Designing a nanobody against ComGF

The target is the competence protein ComGF from Lactobacillales: MQQQLQRTKEKEWEVFLIQLEYELKDDYFVKVADNTLYLKSERGEEVLIQPYQTMVRKRKNGGHQPMLTDVASFTLRKEKEQIQLEVVFLNGYKRWGQWEIQTA

The starting nanobody, numbered sequentially along its chain, is: QVQLVESGGGLVQAGGSLRLSCAASGSTFGFIAMGWYRQAPGKERELVAAITSGGSTDYADSVKGRFTISRDNAKNTVYLQMNSLKPEDTAVYYCNFIRRLSEYKPNDVETYWGKGTPVTVSS

Co-folded model of the target and the binder:
């Protein structure tokens, strides 16, 4: 019963990781604040990866792109040259990760 | 430990209303979210509605505008007001409760499920 819900969230999480890694490669890191990752594109556009309602979304140029759904909690912080994040889904599954960031 | 007691299910005519309740008892420290899932015979359990500790709510598309989730923090009780019920809402409804343990470490999140309360909507 629970295993099907877990597999669906695991697939969504894997896609999120790929998308996040692409953003971190393609955009310049600005800061982490209020569980939000602030990035800037090569054109100077602000890019946010942030909690919004029960999702994690990307926001760019007033656009809105969900990256994760059914999110109960999203925590993001920066320690030295890493960002660390934790997601708890509404079914109770927890995922976490860390990524190196390039600072000038 | 947390125990969940669901109530409010039953038989109702299409177009009618029901209000489900789920009371959480025991240690409710570290509350993250409570919600309702449902499972019809032969189908997989699906999210119906949820509410987070921050007050955000989520609903399945099939119930938006008809169902409302709310929480009484003082009683650690979540409610699901179900209006304009349809036969396809027939299912066993399960409450869940998600909390973080007092020790912050890997696998520090626990999920509790109620035993379920049946809802039947007849046409």

All structures and binding effects here are computed predictions, not measurements.

Does the mutant carrying P106R and T111Q lose affinity for the target? Yes, it is predicted to. Both swaps lie in the binder's CDR3, where Pro106 only grazes the target's Lys94, and Thr111 its Asn91 and Gly92. The mutant cannot be placed reliably, and such light contacts do little to explain the loss. We keep the starting design.

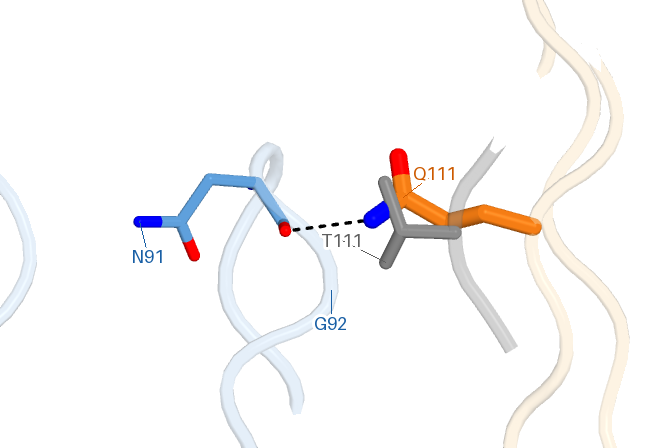
T111Q beside the target's Asn91 and Gly92, with the old side chain in gray, the new one in orange and target residues in blue. In every panel, a dashed line is a polar contact in that particular model; a bond that most other predictions lack is treated as absent in the text.

Is A50G with D108R beneficial, detrimental or neutral? Neutral, by prediction, so neither swap is kept. In CDR2, Ala50 rests against the target's Leu90, which glycine hardly reaches. In CDR3, arginine gives up Asp108's salt bridge to the target's Lys94, but also removes a negative charge near its Glu86. The backbone of the binder's Asn107 gains a hydrogen bond to Lys94, so gains and losses may cancel.

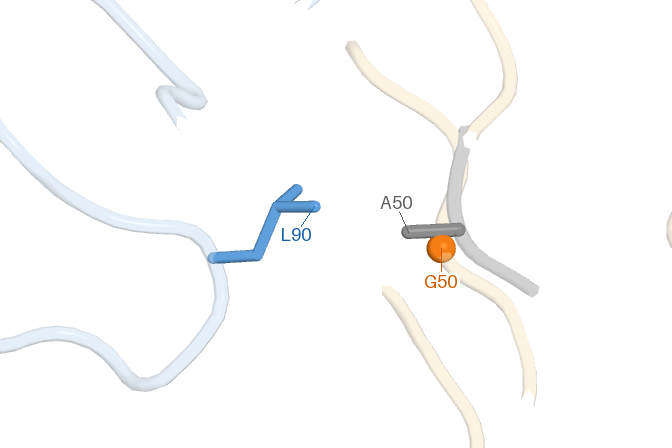
A50G beside the target's Leu90.

What happens to binding with I98F and R100S? It likely falls sharply. In CDR3, Ile98 lies against the target's Leu90, Asn91 and Gly92, while Arg100 forms a salt bridge with its Glu86. No dependable complex emerges for the mutant. The ring may crowd the target, and serine cannot supply the charge, but we cannot separate the two.

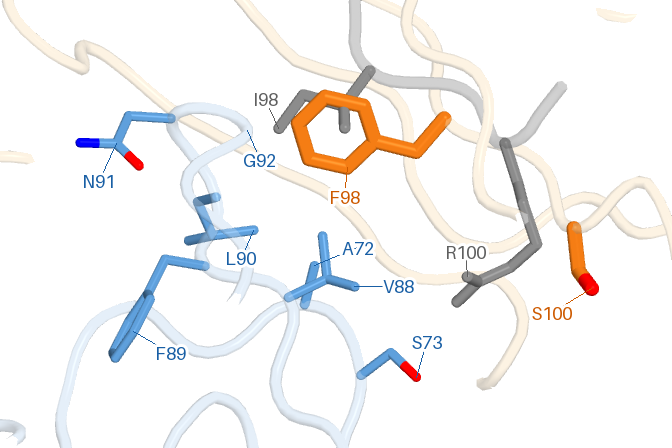
I98F and R100S with target residues including Val88, Leu90, Asn91 and Gly92.

Do N96I and V109D make a better, worse or equivalent binder? A much worse one, as modelled, with no clear position on the target. In CDR3, Asn96 donates a hydrogen bond to the backbone of the target's Leu90, which an isoleucine side chain cannot do. Val109 sits against the target's Val88 and Lys94, and putting a charge beside the greasy Val88 is plausibly costly.

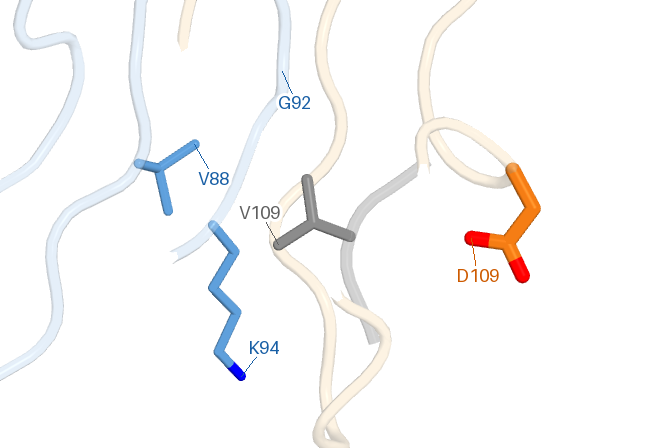
V109D laid onto the earlier design's pose, beside the target's Val88, Gly92 and Lys94.

Where does the mutant with I32V and S56Y stand against the best design so far? Far behind in predicted binding. Ile32 in CDR1 covers the target's Ala72 and Val88, and Ser56 in CDR2 touches its Gln53. The mutant's placement is uncertain. Valine might fall short of that hydrophobic patch, or tyrosine might be too bulky beside Gln53.

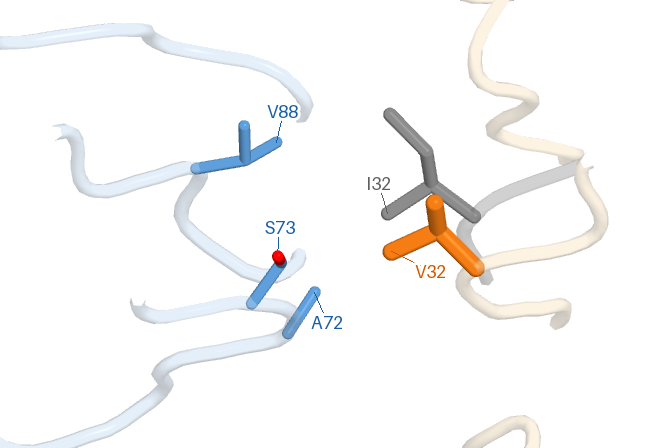
I32V beside the target's Ala72, Ser73 and Val88.

Does the mutant with D58K and I98V lose affinity? No, it is predicted to gain a great deal. In CDR2, Asp58 hydrogen-bonds to the target's Thr54 but sits near the like-charged Asp70. Lysine gives up that bond, still lies against Thr54 and Leu90, and turns the repulsion into a salt bridge. The smaller Val98 keeps contact with the target's Gly92, while the binder's Tyr37 and Asn96 lose their hydrogen bonds to the Leu90 backbone. The charge reversal is the likeliest explanation, though it is not tested alone. We carry both swaps forward.

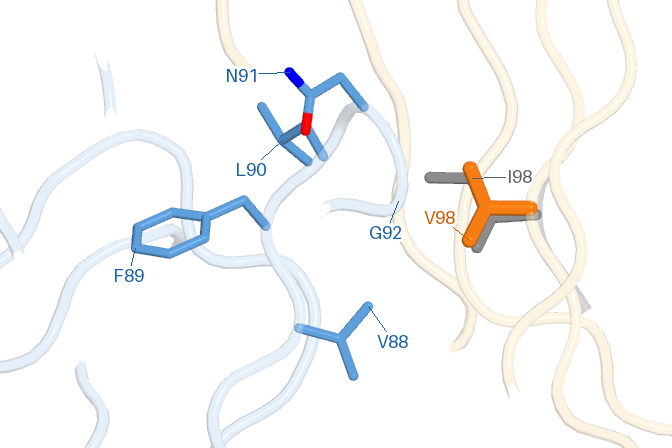
I98V beside the target's stretch from Val88 to Gly92.

Which label fits S56N with T111S: beneficial, detrimental or neutral? Beneficial, the prediction says. Asn56 keeps the contact serine had with the target's Gln53. Where Thr111 only brushed the target, Ser111 hydrogen-bonds to the backbone of Asn91, perhaps because a hydroxyl without a neighbouring methyl can approach more freely. The framework's Glu44 also meets the target's Gln4. Both swaps join the best design so far.

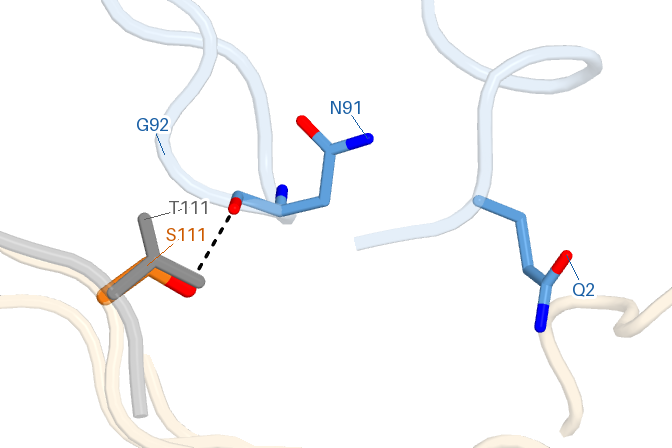
T111S with the target's Gln2, Asn91 and Gly92.

What becomes of binding with R100K and S111R? It is expected to drop steeply. Lys100 preserves the salt bridge to the target's Glu86. Arg111 leans on the target's Gly92 and Tyr93 but loses serine's hydrogen bond to Asn91, and the binder's Val98 also leaves Asn91. Since Gln111 appeared in a losing mutant too, long side chains may fit poorly here.

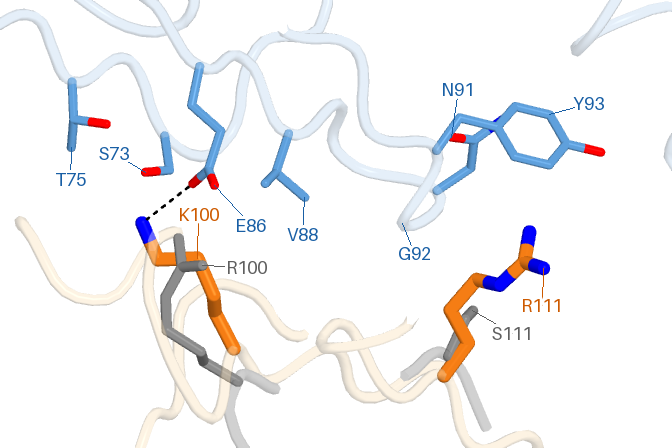
R100K and S111R with target residues including Glu86, Asn91, Gly92 and Tyr93.

How should we rate I32L with A50G: better, worse or equivalent? Equivalent in predicted binding, so we keep neither. Leu32 holds the target's Val88 but lets go of Ala72, as does the binder's Thr52. Gly50 has no lasting contact with the target's Leu90, but the binder's Ala33 now meets that residue, which may compensate.

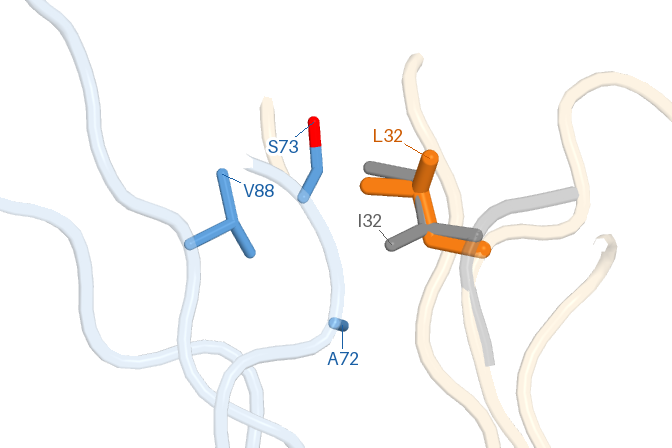
I32L near the target's Ala72, Ser73 and Val88.

Is the mutant with A50I and T57H ahead of, behind or level with the best design so far? Far behind, as computed. Ile50 touches the target's Leu90 just as alanine does, and His57 in CDR2, like threonine, only skims its Thr54. However, the binder's Lys58 loses contact with Thr54, and its Val109 with Gly92. Extra bulk at position 50 may be nudging the surfaces apart.

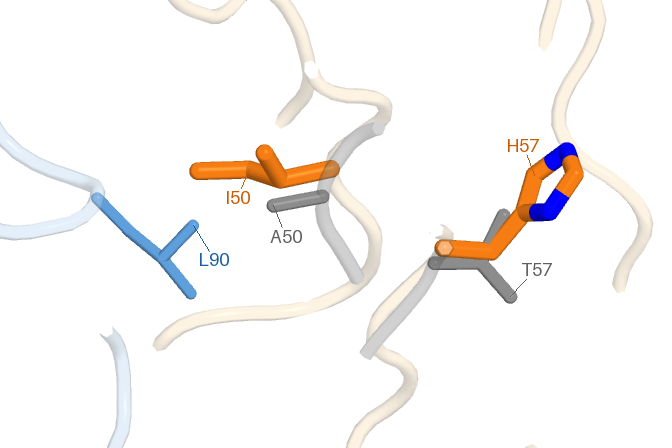
A50I and T57H, with the target's Leu90.

Do T52M and N96S cost affinity? Yes, the predicted loss is large. In CDR2, Thr52 touches the target's Ala72, and methionine extends that reach to Thr54 and Leu90. Ser96 loses asparagine's faint contact with Leu90 and Asn91. Meanwhile the binder's Ile32, Asn56 and Val98 part from the target's Val88, Gln53 and Asn91, respectively. One residue's wider reach may come at its neighbours' expense.

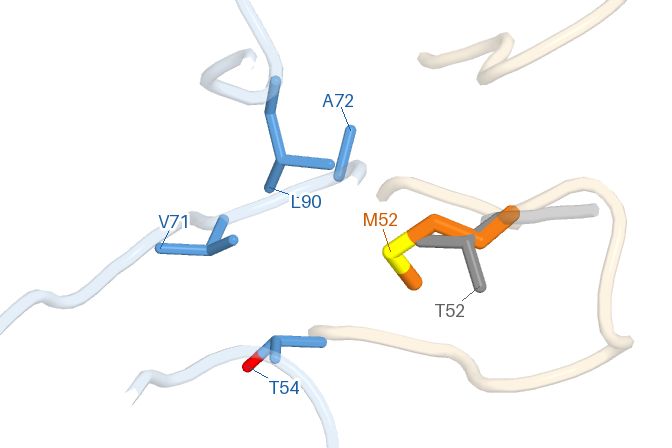
T52M among the target's Thr54, Val71, Ala72 and Leu90.

Would you call A50M with D108S beneficial, detrimental or neutral? Strongly detrimental in the prediction, which yields no trustworthy complex. Methionine replaces the small alanine facing the target's Leu90, and serine cannot form Asp108's salt bridge to Lys94. That bridge was lost earlier without a net penalty, so crowding at position 50 is the stronger suspect.

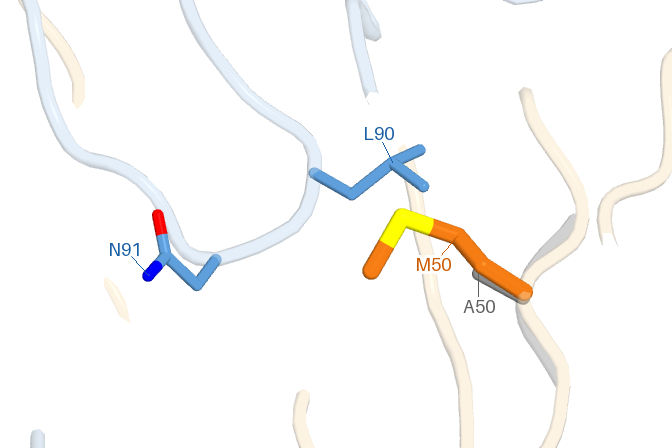
A50M laid onto the earlier design's pose, beside the target's Leu90 and Asn91.

Which way does binding move with K58Y and V98N? Likely far down. Tyr58 still touches the target's Leu90 but loses both Thr54 and the salt bridge to Asp70. Asn98 trades valine's fit against the target's Asn91 and Gly92 for a hydrogen bond to the Leu90 backbone. The result is consistent with the positive charge at 58 mattering, although either swap could contribute.

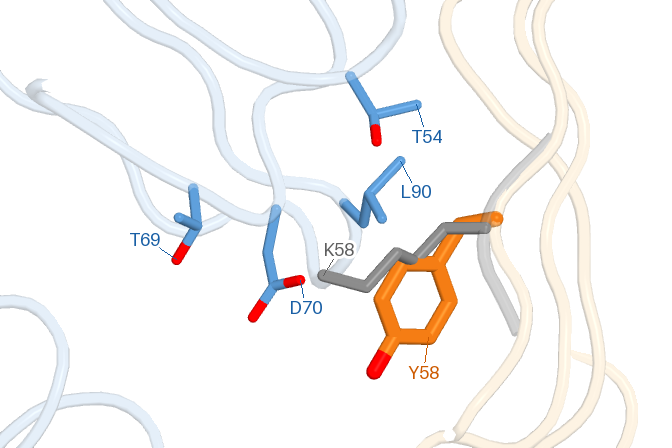
K58Y with the target's Thr54, Thr69, Asp70 and Leu90.

Do I32L and V98Y give a better, worse or equivalent binder? A far worse one by prediction, and its position is unresolved. Beforehand, Ile32 covers the target's Ala72 and Val88, and Val98 its Asn91 and Gly92. Leu32 was tolerated alongside Gly50, so suspicion falls on tyrosine. Like phenylalanine earlier, it may be too large to lie against this turn of the target.

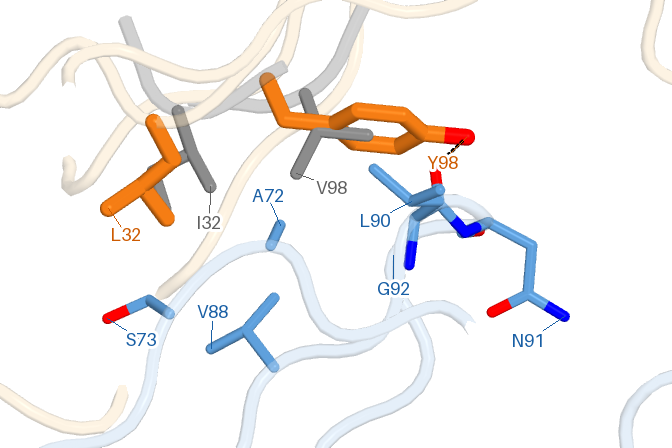
V98Y and I32L with target residues including Ala72, Val88, Asn91 and Gly92.

Where do T52Y and N56F leave us relative to the best design so far? Far behind, with no convincing modelled complex. Thr52 and Asn56 are compact polar residues meeting the target's Ala72 and Gln53. Two aromatic rings may overfill this part of CDR2, in keeping with the earlier mutants carrying Met52 and Tyr56.

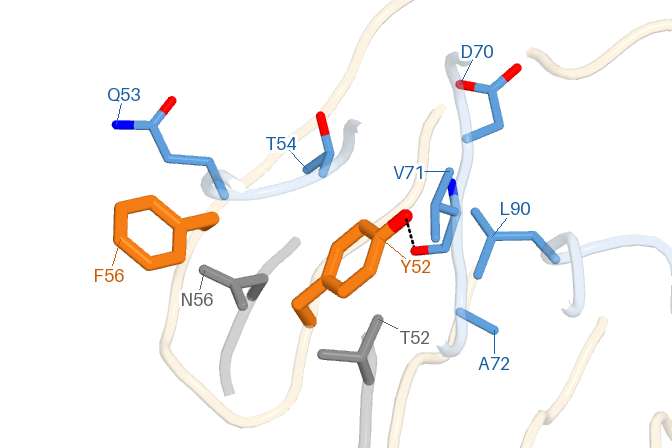
T52Y and N56F with target residues including Gln53, Thr54, Ala72 and Leu90.

Does the mutant with T52V and N96A lose affinity? Yes, it is predicted to bind more weakly. Valine, close to threonine in shape, keeps the contact with the target's Ala72 but lacks the hydroxyl. Ala96 loses the light touch on the target's Leu90 and Asn91, and the binder's Val98 slips off Asn91, as it did in the Ser96 mutant. Asn96 may help position its neighbour, though these small changes do not settle the cause.

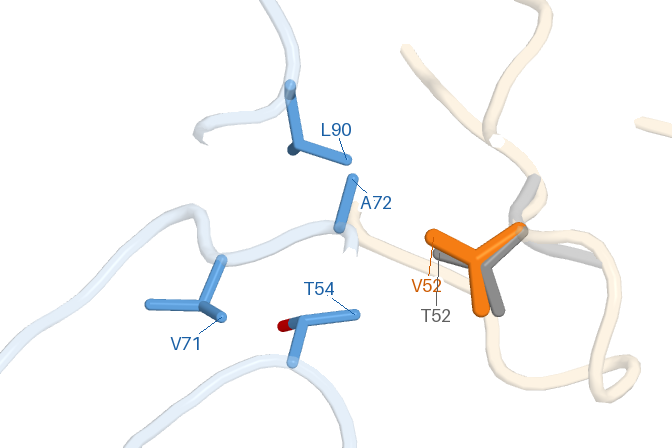
T52V among the target's Thr54, Val71, Ala72 and Leu90.

The best design overall carries S56N, D58K, I98V and T111S. It has a confidently modelled interface and is predicted to bind far better than the start: QVQLVESGGGLVQAGGSLRLSCAASGSTFGFIAMGWYRQAPGKERELVAAITSGGNTKYADSVKGRFTISRDNAKNTVYLQMNSLKPEDTAVYYCNFVRRLSEYKPNDVESYWGKGTPVTVSS

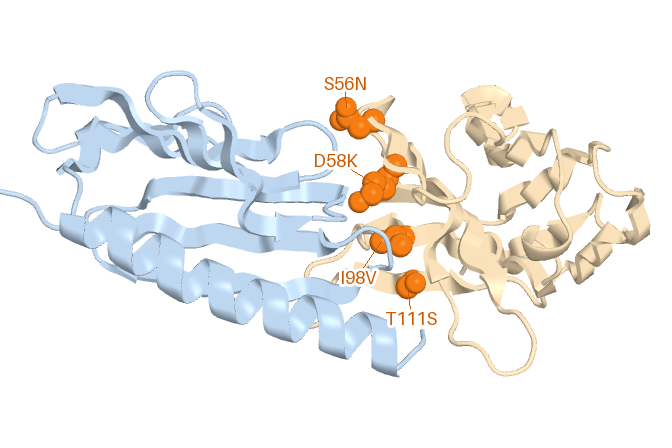
The whole final complex, with the target in pale blue, the binder in pale orange and the side chains that differ from the start as orange spheres.

So what does ComGF want from a binder? The predictions favor compact side chains over its Ala72, Val88 and Leu90 to Gly92: isoleucine or perhaps leucine at binder position 32, alanine or glycine at 50, threonine at 52, and valine at 98 and 109. They favor opposite charges facing its acidic residues, with Lys58 toward Asp70 and Arg100 toward Glu86, while the bridge from Asp108 to the target's Lys94 appears more dispensable. Modest polar residues suit the remaining sites: Asn56 beside the target's Gln53, Ser111 bonding to the backbone of its Asn91, and Asn96 left in place.

The predictions argue against bulk at binder positions 50, 52, 56, 98 and 111, a negative charge at 58 or 109, and giving up the positive charge at 58 or 100. Because every mutant pairs two swaps, each preference is an inference from the pattern rather than an isolated effect.